# Fitting an antibody to the aromatic face of a cold shock domain

This site poses a problem of mixed chemistry: exposed aromatic rings lie across a sheet of strands, among charged side chains and flexible loops. A binder has to cover greasy surface without stranding polar groups away from water. The target is a bacterial cold shock domain-containing protein, and the binder is an antibody Fv. The structures and binding outcomes here all come from computation, and none is measured.

Target sequence: MSDRLNGIVKWFSNAKGYGFIQPDEGDDVFVHHADIEMDGYRTLTEGEAVTFELVDNGTKGPRAQAVRRA

Starting design: VH: EVQLVESGPALVKPTQTLTLTCSFSGFSLDFLEVNVSWIRQPPGKALEWLALIIIGESKDYITYSSSLKTRLTISKDTSKSQVVLTMTNMDPVDTATYYCARTEADTEDTYFYFDLWGRGTLVTVSS VL: QPVLTQPPSASGTPGQRVTISCSGSSSIIGFLVVSWYQQVPGTAPKLLIYGNNNRASGVPDRFSGSKSATSASLAISGLQSEDEADYYCAASGVTLKEVAVFGGGTKLTVL

Backbone model:
Amino acid sequence: MSDRLNGIVKWFSNAKGYGFIQPDEGDDVFVHHADIEMDGYRTLTEGEAVTFELVDNGTKGPRAQAVRRA
Amino acid sequence: EVQLVESGPALVKPTQTLTLTCSFSGFSLDFLEVNVSWIRQPPGKALEWLALIIIGESKDYITYSSSLKTRLTISKDTSKSQVVLTMTNMDPVDTATYYCARTEADTEDTYFYFDLWGRGTLVTVSS
Amino acid sequence: QPVLTQPPSASGTPGQRVTISCSGSSSIIGFLVVSWYQQVPGTAPKLLIYGNNNRASGVPDRFSGSKSATSASLAISGLQSEDEADYYCAASGVTLKEVAVFGGGTKLTVL
Repeated sequence: MSDRLNGIVKWFSNAKGYGFIQPDEGDDVFVHHADIEMDGYRTLTEGEAVTFELVDNGTKGPRAQAVRRA
Repeated sequence: EVQLVESGPALVKPTQTLTLTCSFSGFSLDFLEVNVSWIRQPPGKALEWLALIIIGESKDYITYSSSLKTRLTISKDTSKSQVVLTMTNMDPVDTATYYCARTEADTEDTYFYFDLWGRGTLVTVSS
Repeated sequence: QPVLTQPPSASGTPGQRVTISCSGSSSIIGFLVVSWYQQVPGTAPKLLIYGNNNRASGVPDRFSGSKSATSASLAISGLQSEDEADYYCAASGVTLKEVAVFGGGTKLTVL
């Protein structure tokens, strides 16, 4: 069972294709648009609640995956 | 062709607030395509990252060095094509050359690097 | 906060191959992405290598980068007198506490 975390979208840019989630605890976590799970255009809005998995593999450092609106 | 130029005072007294400006010049620059860091280098010493602004289509994303965050403020002035750094309560240990640098984000490998640097501006903090 | 350790100096003669190492104080470098910067004394740093092993635009192919789980290396083959400079590694991760951490720098002397 993967650990899912809760957070609030701190910032997201469609032009850049990425953003940052502020988890309930800890530092901001990077999110790439490709890791957002939704139908249609994958985007997030500042202030919306999300759930996600935090992955820290190899040389890439921690990033949010399987990001879903709460 | 994009160029970055830092400007600010050469001499600051202890406890004063430093304000530095990074001006962009060259061919027509879309400010949305620019992310800027401030980085400093004390004489004869290593580089130290201070702050980043990621310029977005609506709001910007801003982050600071954890050890200096209470003293730093980064902002932009779009009308002047400038990024501004403010550092409060200057001390002689803050004497350094201050650089602004264009910061690229690699979204697939999730890291940052500094691909274009200004020439730097020396700030001496002395009574 | 990880400390990146570089040898304070390195030297070589023209035509030789020189390597400059960059290692993390906790062997954490395997989780970070390394870039390298050249600084000729009195000038601003210039990007040489990003993404561990990608050369920046305009950088000669005699400069190369590599990374293992415990260290990163900058290699300069066919050493030339203009390569005399300070060289800094930087490590970057996507956590927003620090955008990048720099090594202490290596002064390269061409004999």

HC and LC mark the binder's heavy and light chains, and residues without a prefix belong to the target. Numbering runs sequentially along each chain. Each round is compared with the reference, the best design up to that point, beginning with the starting design.

## Round 1: HC E57D + Y61R

In CDR-H2, HC E57 hydrogen-bonds to S13 and the backbone of N14 and A15. HC Y61 lies against K10, W11 and F20 and hydrogen-bonds to D28. What do a shorter acid and an arginine do here?

Result: Computed binding drops sharply. The model finds no reliable pose, so new contacts cannot be read. Lost reach at HC 57 or a charge beside the target's rings could be responsible.

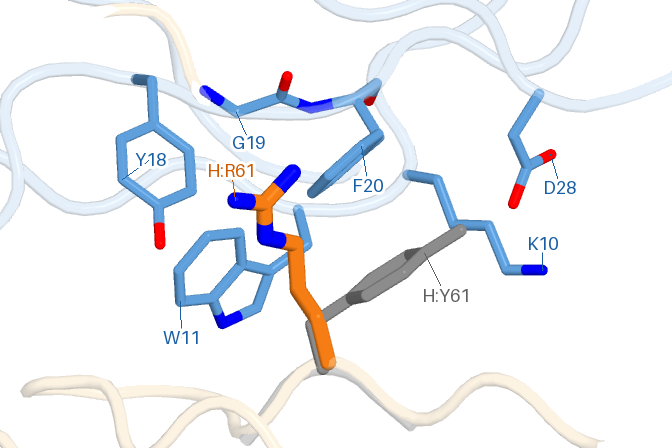
HC Y61R, laid onto the earlier pose near K10, W11, F20 and D28, with the old side chain gray, the new one orange and target residues blue. Each close-up shows one of several predicted models, with close polar atoms joined by dashes; the description keeps to bonds found in a majority of the models.

## Round 2: HC E33L + A105I

HC E33 in CDR-H1 grazes K16, and HC A105 in CDR-H3 rests on Y18. How does the site respond to larger hydrophobic surfaces?

Result: Computed binding goes up, and this design becomes the reference. HC L33 still only grazes K16, while HC I105 reaches both Y18 and F30. Covering more aromatic surface is a plausible reason, though the substitutions are not tested separately.

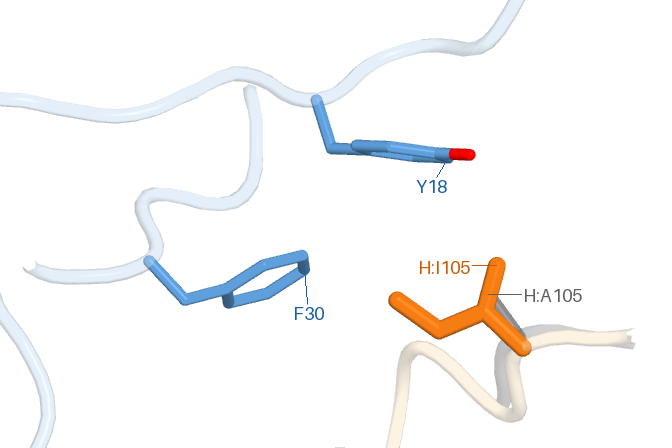
HC A105I with target Y18 and F30.

## Round 3: HC E57T + D60E

HC E57 holds the S13 to A15 stretch through hydrogen bonds, and HC D60 brushes W11. What follows from shortening one and lengthening the other?

Result: A large fall in computed binding leaves the reference unchanged. HC T57 keeps only faint contact with A15, and HC E60 remains marginal. Threonine is probably too short to replace glutamate's hydrogen bonds.

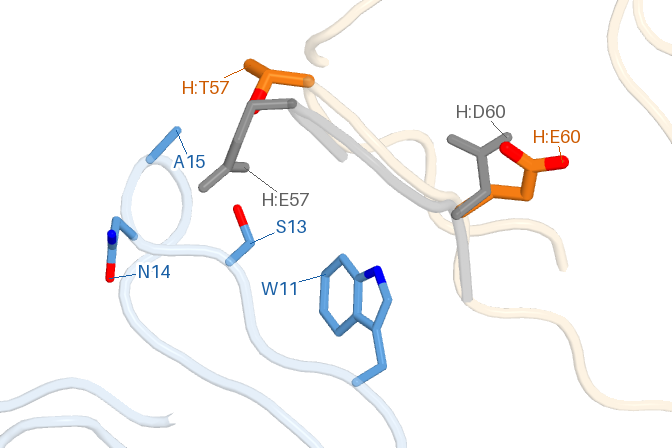
HC E57T + D60E with target W11, S13, N14 and A15.

## Round 4: HC Y61G + D109E

HC Y61 spans K10, W11, F20 and D28, while HC D109 in CDR-H3 forms a salt bridge with K60. What happens with no side chain at the first position and a longer acid at the second?

Result: Computed binding goes down steeply. HC G61 hardly meets W11, and HC E109 loses the salt bridge. HC I54 also leaves F20, and HC K59 loses its backbone bond to W11, suggesting that glycine unsettles the surrounding loop.

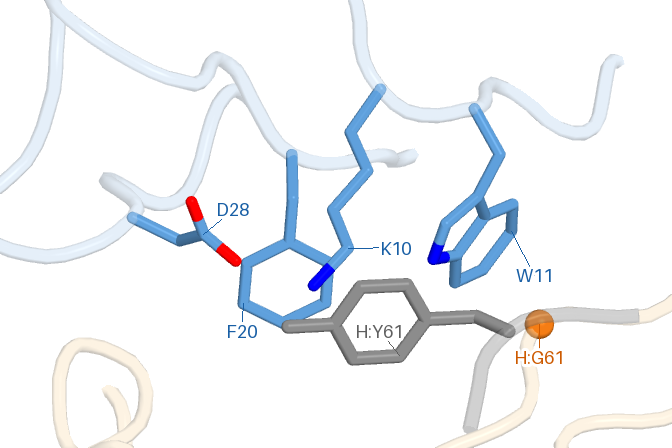
HC Y61G with target K10, W11, F20 and D28.

## Round 5: HC K59S + T110V

HC K59 bonds to W11 through its backbone and leans against E46. HC T110 sits on F30. How do serine and valine compare?

Result: The pair raises computed binding and is carried forward. HC S59 keeps the backbone bond and hydrogen-bonds to E46, while HC V110 stays on F30. Serine may suit the polar edge, and trading threonine's hydroxyl for a methyl may suit the ring.

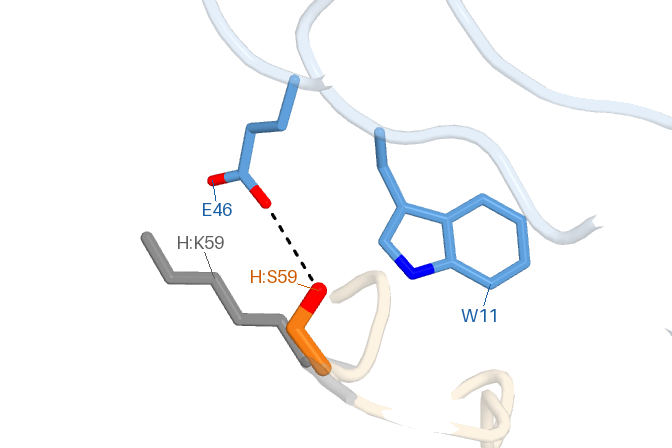
HC K59S with target W11 and E46.

## Round 6: HC I54T + G56D

HC I54 in CDR-H2 nestles among W11, K16, Y18 and F20, and HC G56 just skims W11. What is the effect of making both polar?

Result: Computed binding goes far down. HC T54 retains W11 and K16 but loses Y18 and F20. HC D56 touches W11 and bonds to S13, while HC E57 loses its bonds to S13 and N14. The new hydrogen bond seems to displace existing ones, as aromatic coverage shrinks.

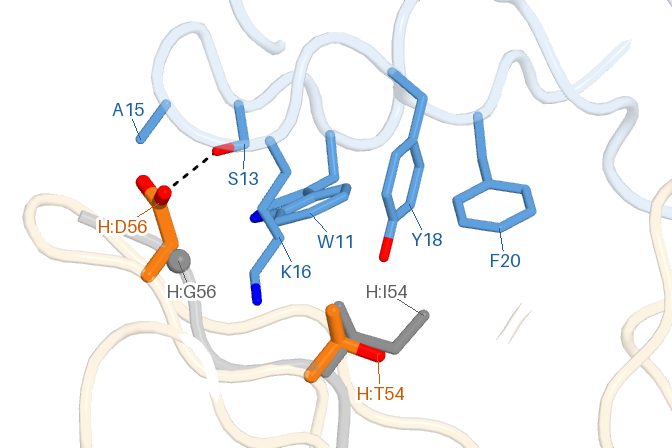
HC I54T + G56D with target W11, S13, K16, Y18 and F20.

## Round 7: HC I55T + S59Y

HC I55 bonds to K16 through its backbone. HC S59 does the same with W11 and also bonds to E46. What do threonine and tyrosine change?

Result: Computed binding goes down, so the reference stands. Both backbone bonds survive, and HC Y59 rests against W11 and E46 without the hydrogen bond to E46. Added bulk may be a poor exchange for that polar contact.

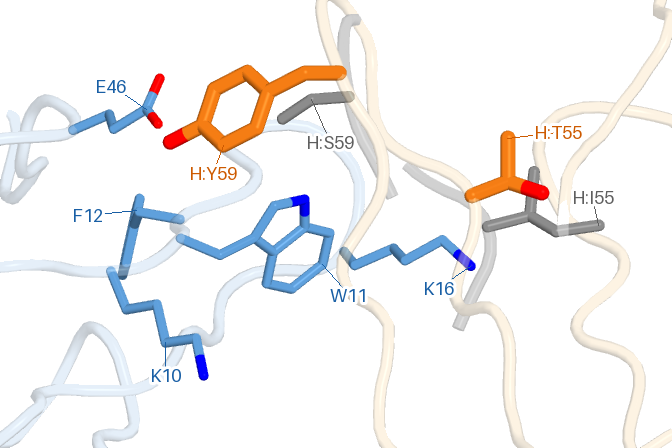
HC I55T + S59Y with target W11, K16 and E46.

## Round 8: HC S59G + Y61E

HC S59 links to W11 and E46, and HC Y61 covers K10, W11 and F20 while touching and bonding to D28. How do glycine and glutamate fare?

Result: The loss in computed binding is large, and no dependable pose emerges. An acid near D28 could be repelled, and glycine could loosen the loop, but neither idea can be checked against contacts.

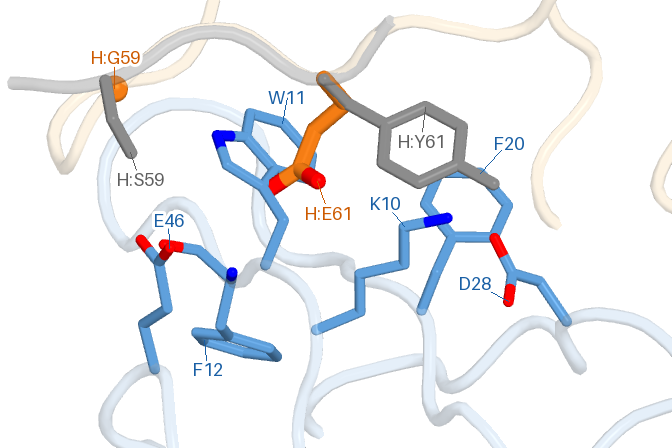
HC S59G + Y61E, laid onto the earlier pose, with target W11, F20, D28 and E46.

## Round 9: HC S59W + LC G93S

HC S59 hydrogen-bonds to W11 and E46, whereas LC G93 in CDR-L3 has no lasting target contact. What comes of enlarging both?

Result: Computed binding declines. HC W59 keeps the backbone bond but merely rests against E46. LC S93 brushes G61, and LC K97 lies less closely against D27. As with tyrosine, a ring at HC 59 appears less suitable than serine's small hydroxyl group.

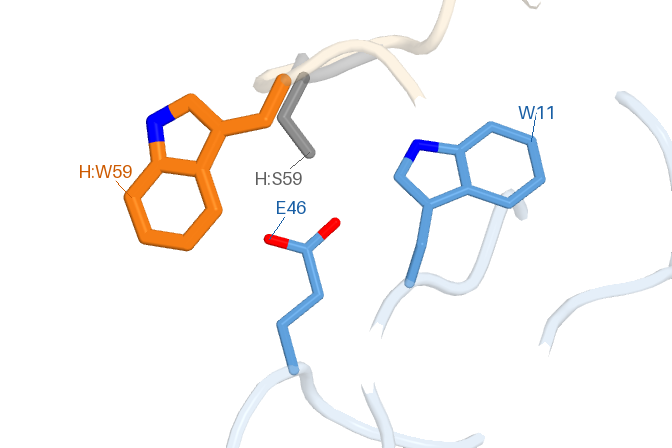
HC S59W with target W11 and E46.

## Round 10: HC E57S + I105E

HC E57 bonds to S13, N14 and A15, and HC I105 covers Y18 and F30. What if one position loses an acid and the other gains one?

Result: Computed binding falls a long way. HC S57 loses steady contact. HC E105 forms a salt bridge with K16 and bonds to Y18 but leaves F30. HC I54 also slips off Y18 and F20, and HC I55 loses its bond to K16. The new polar contacts apparently cannot offset these losses.

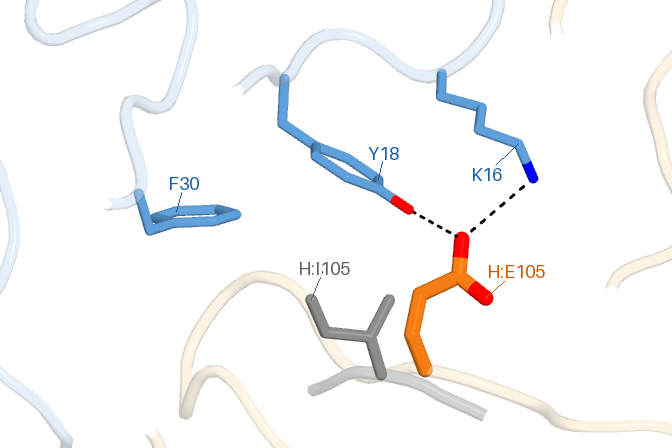
HC I105E with target K16, Y18 and F30.

## Round 11: HC I105W + LC K97N

HC I105 lies on Y18 and F30, and LC K97 in CDR-L3 makes a salt bridge with D27. How do a large ring and a neutral amide perform?

Result: Down goes computed binding, despite broader contact. HC W105 touches Y18, F20 and F30 and bonds to Y18, and LC L96 reaches D28. LC N97 offers D27 only a hydrogen bond. The lost charge pair may be the cost, so tryptophan's own effect remains uncertain.

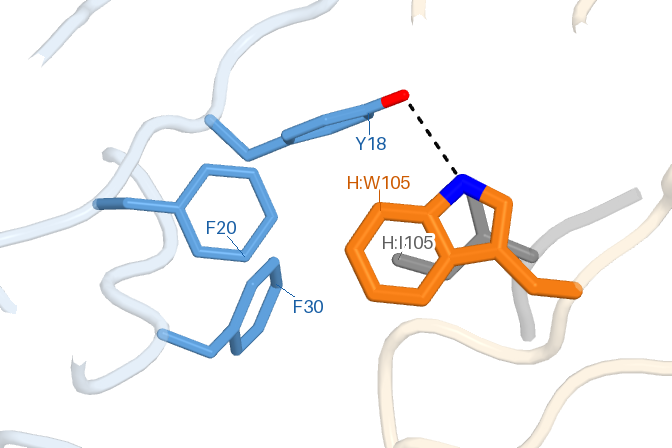
HC I105W with target Y18, F20 and F30.

## Round 12: HC Y61A + LC G93L

HC Y61 touches K10, W11, F20 and D28, while LC G93 makes no steady contact. What happens when the first shrinks and the second grows?

Result: Computed binding is about level, and the reference is retained. HC A61 touches only W11, LC L93 stays off the target, and HC V110 gains contact with G61. The contacts do not explain this tolerance, but tyrosine is evidently dispensable in this combination.

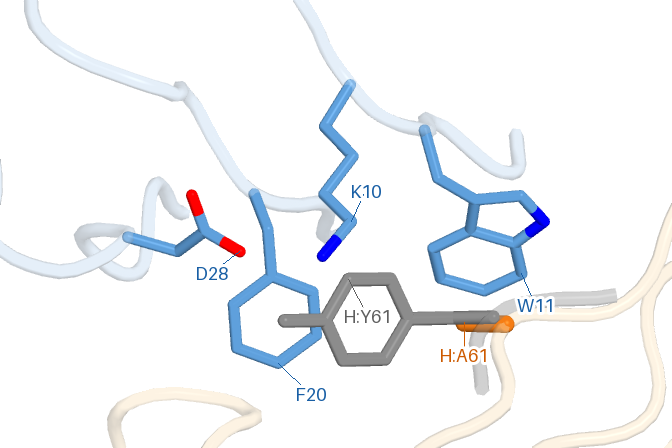
HC Y61A with target K10, W11, F20 and D28.

## Round 13: HC L32V + LC G30I

HC L32 in CDR-H1 bonds to K16 through its backbone, and LC G30 in CDR-L1 skims T59. What difference do branched replacements make?

Result: Computed binding hardly moves, and neither substitution is kept. Neither new residue holds a steady target contact, which suggests that the old contacts contribute little.

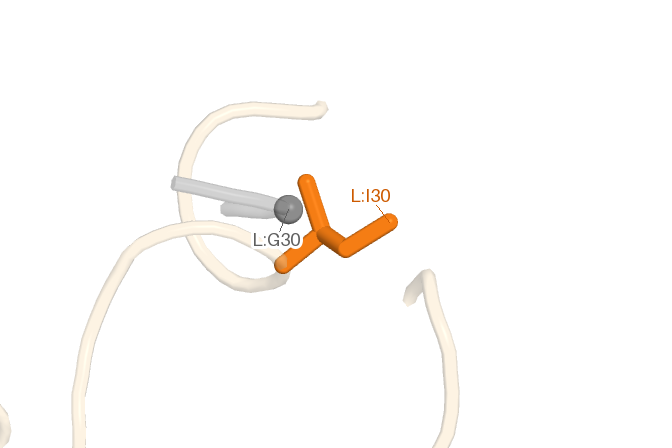
LC G30I, with no target residue close enough to be drawn.

## Round 14: LC V33N + T95H

LC V33 in CDR-L1 has no regular target contact, and LC T95 in CDR-L3 now only grazes P62. What do asparagine and histidine bring?

Result: There is no real change in computed binding, and the reference stays. LC N33 remains unengaged. LC H95 settles against G61 while LC K97 loosens against D27, so a small gain and loss may cancel.

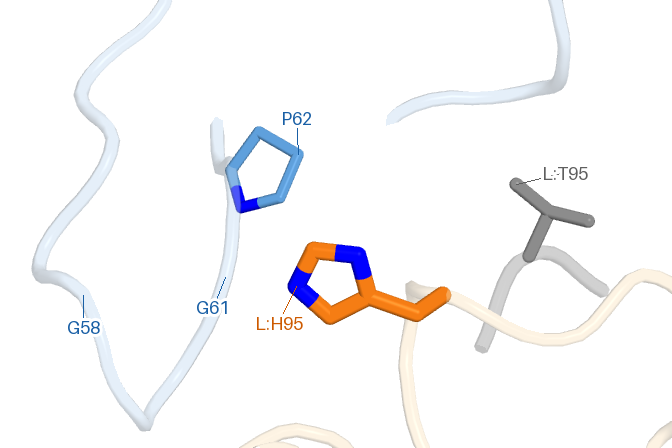
LC T95H, with the old binder laid onto the new pose, near target G58, G61 and P62.

## Round 15: HC D60G + Y61F

HC D60 brushes W11, and HC Y61 lies on K10, W11 and F20 with a hydrogen bond to D28. What follows from removing the acid and the hydroxyl?

Result: Computed binding sinks markedly. HC G60 stays marginal, HC F61 keeps the ring contacts but loses D28, and LC F31 leaves G58. Since alanine also lacks the D28 bond and is tolerated in round 12, that loss is an insufficient explanation. Glycine at HC 60 may destabilize the loop.

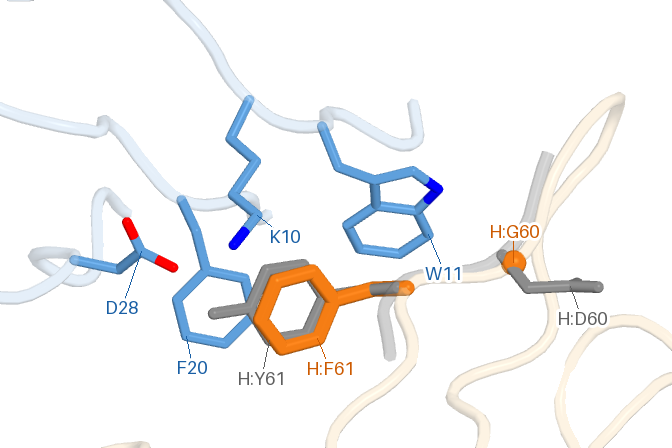
HC D60G + Y61F with target K10, W11, F20 and D28.

## Round 16: HC I55F + Y61T

HC I55 makes a backbone bond to K16, and HC Y61 bridges K10, W11, F20 and D28. What does moving the aromatic ring to HC 55 do?

Result: Computed binding goes down heavily. HC F55 loses the K16 bond, and HC T61 bonds to W11. New contacts appear with A15, Y18 and E46, but HC I54 leaves K16 and Y18, and HC E57 loses its S13 bond. CDR-H2 seems to shift into a poorer fit.

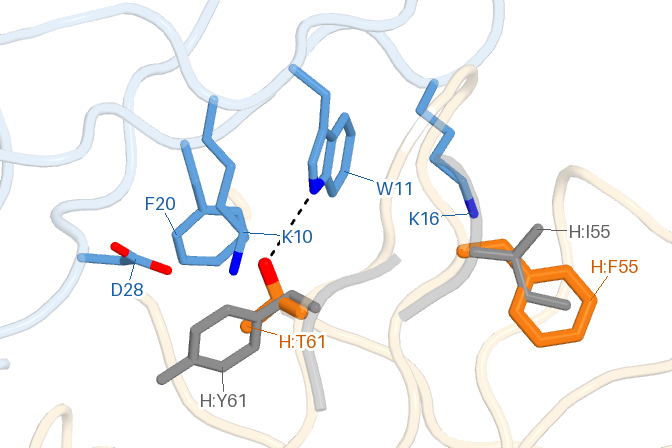
HC I55F + Y61T, with the old binder laid onto the new pose, near target W11, K16, F20 and D28.

## Round 17: HC I54Y + V110A

HC I54 contacts W11, K16, Y18 and F20, and HC V110 lies on F30. How does the aromatic face take a larger side chain and a smaller one?

Result: Computed binding is much lower. HC Y54 keeps only W11 and Y18, while HC A110 still meets F30. The HC I55 bond to K16 and the LC F31 contact with G58 disappear. With threonine also faring poorly at HC 54, isoleucine's shape probably matters, though alanine may share the blame.

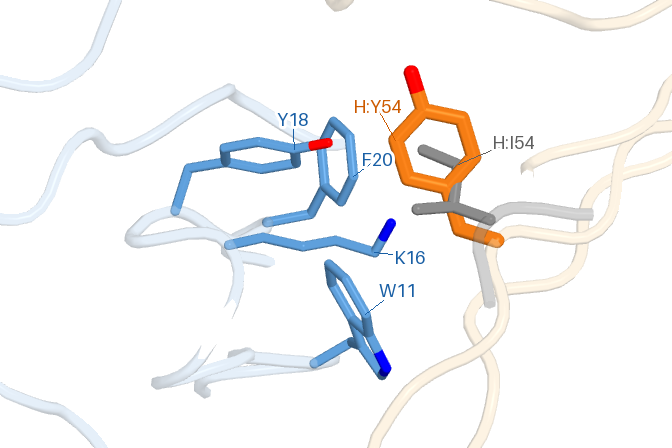
HC I54Y with target W11, K16, Y18 and F20.

## Round 18: LC G30R + F31R

LC G30 skims T59, and LC F31 rests on G58. What do two arginines do beside this target loop?

Result: Computed binding rises, making this the new reference. LC R31 keeps G58 and forms a salt bridge with D56, while LC R30 only brushes G58 and T59. HC V110 gains G61, and LC L96 gains D28. The new charge pair is a likely contributor, although it is not tested alone.

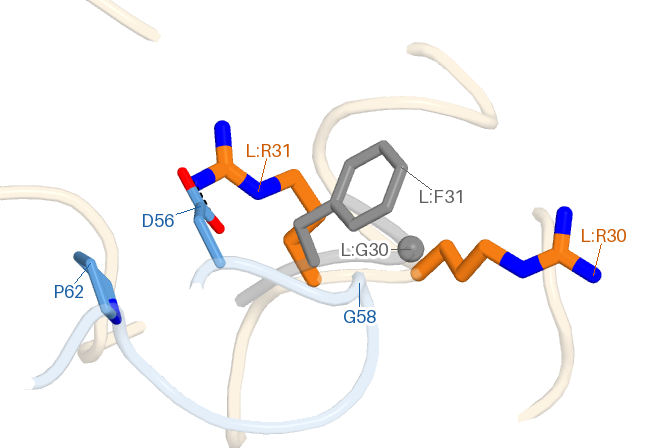
LC G30R + F31R with target D56, G58 and P62.

## The best design

The round 18 design is the best overall, carrying HC E33L + K59S + T110V + A105I and LC G30R + F31R. Its computed binding is far above that of the start, and its interface is modelled with confidence.

Final design: VH: EVQLVESGPALVKPTQTLTLTCSFSGFSLDFLLVNVSWIRQPPGKALEWLALIIIGESSDYITYSSSLKTRLTISKDTSKSQVVLTMTNMDPVDTATYYCARTEIDTEDVYFYFDLWGRGTLVTVSS VL: QPVLTQPPSASGTPGQRVTISCSGSSSIIRRLVVSWYQQVPGTAPKLLIYGNNNRASGVPDRFSGSKSATSASLAISGLQSEDEADYYCAASGVTLKEVAVFGGGTKLTVL

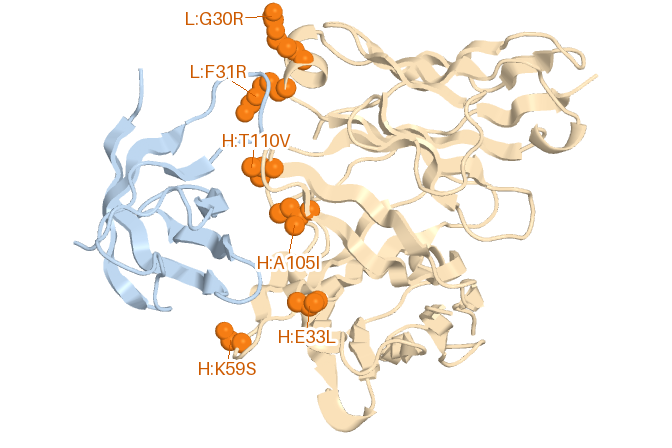
The whole final complex, with the target pale blue, the binder pale orange and side chains that differ from the start as orange spheres.

## What this target wants

Because every round pairs substitutions, preferences at single positions are inferences. At the aromatic center, the predictions favor branched hydrophobic side chains: HC I54 against W11, Y18 and F20, HC I105 across Y18 and F30, and HC V110 on F30. HC T107 and LC L96 add further cover. HC Y61 joins this face to D28, although one alanine variant holds level.

Around the rim, the predictions favor polar groups of suitable reach: HC E57 for S13 through A15, the small HC S59 for E46, and positive charges at LC 31 for D56 and LC 97 for D27. Backbone bonds to W11, K16, G61 and R63 complete the modelled interface.

The predictions disfavor shortening HC 57, replacing HC I54 with threonine or tyrosine, and placing rings at HC 59, charges at HC 61 or an acid at HC 105. New glycines at HC 59 through 61 also accompany large computed losses. A new contact is worth having chiefly when the neighboring ones survive.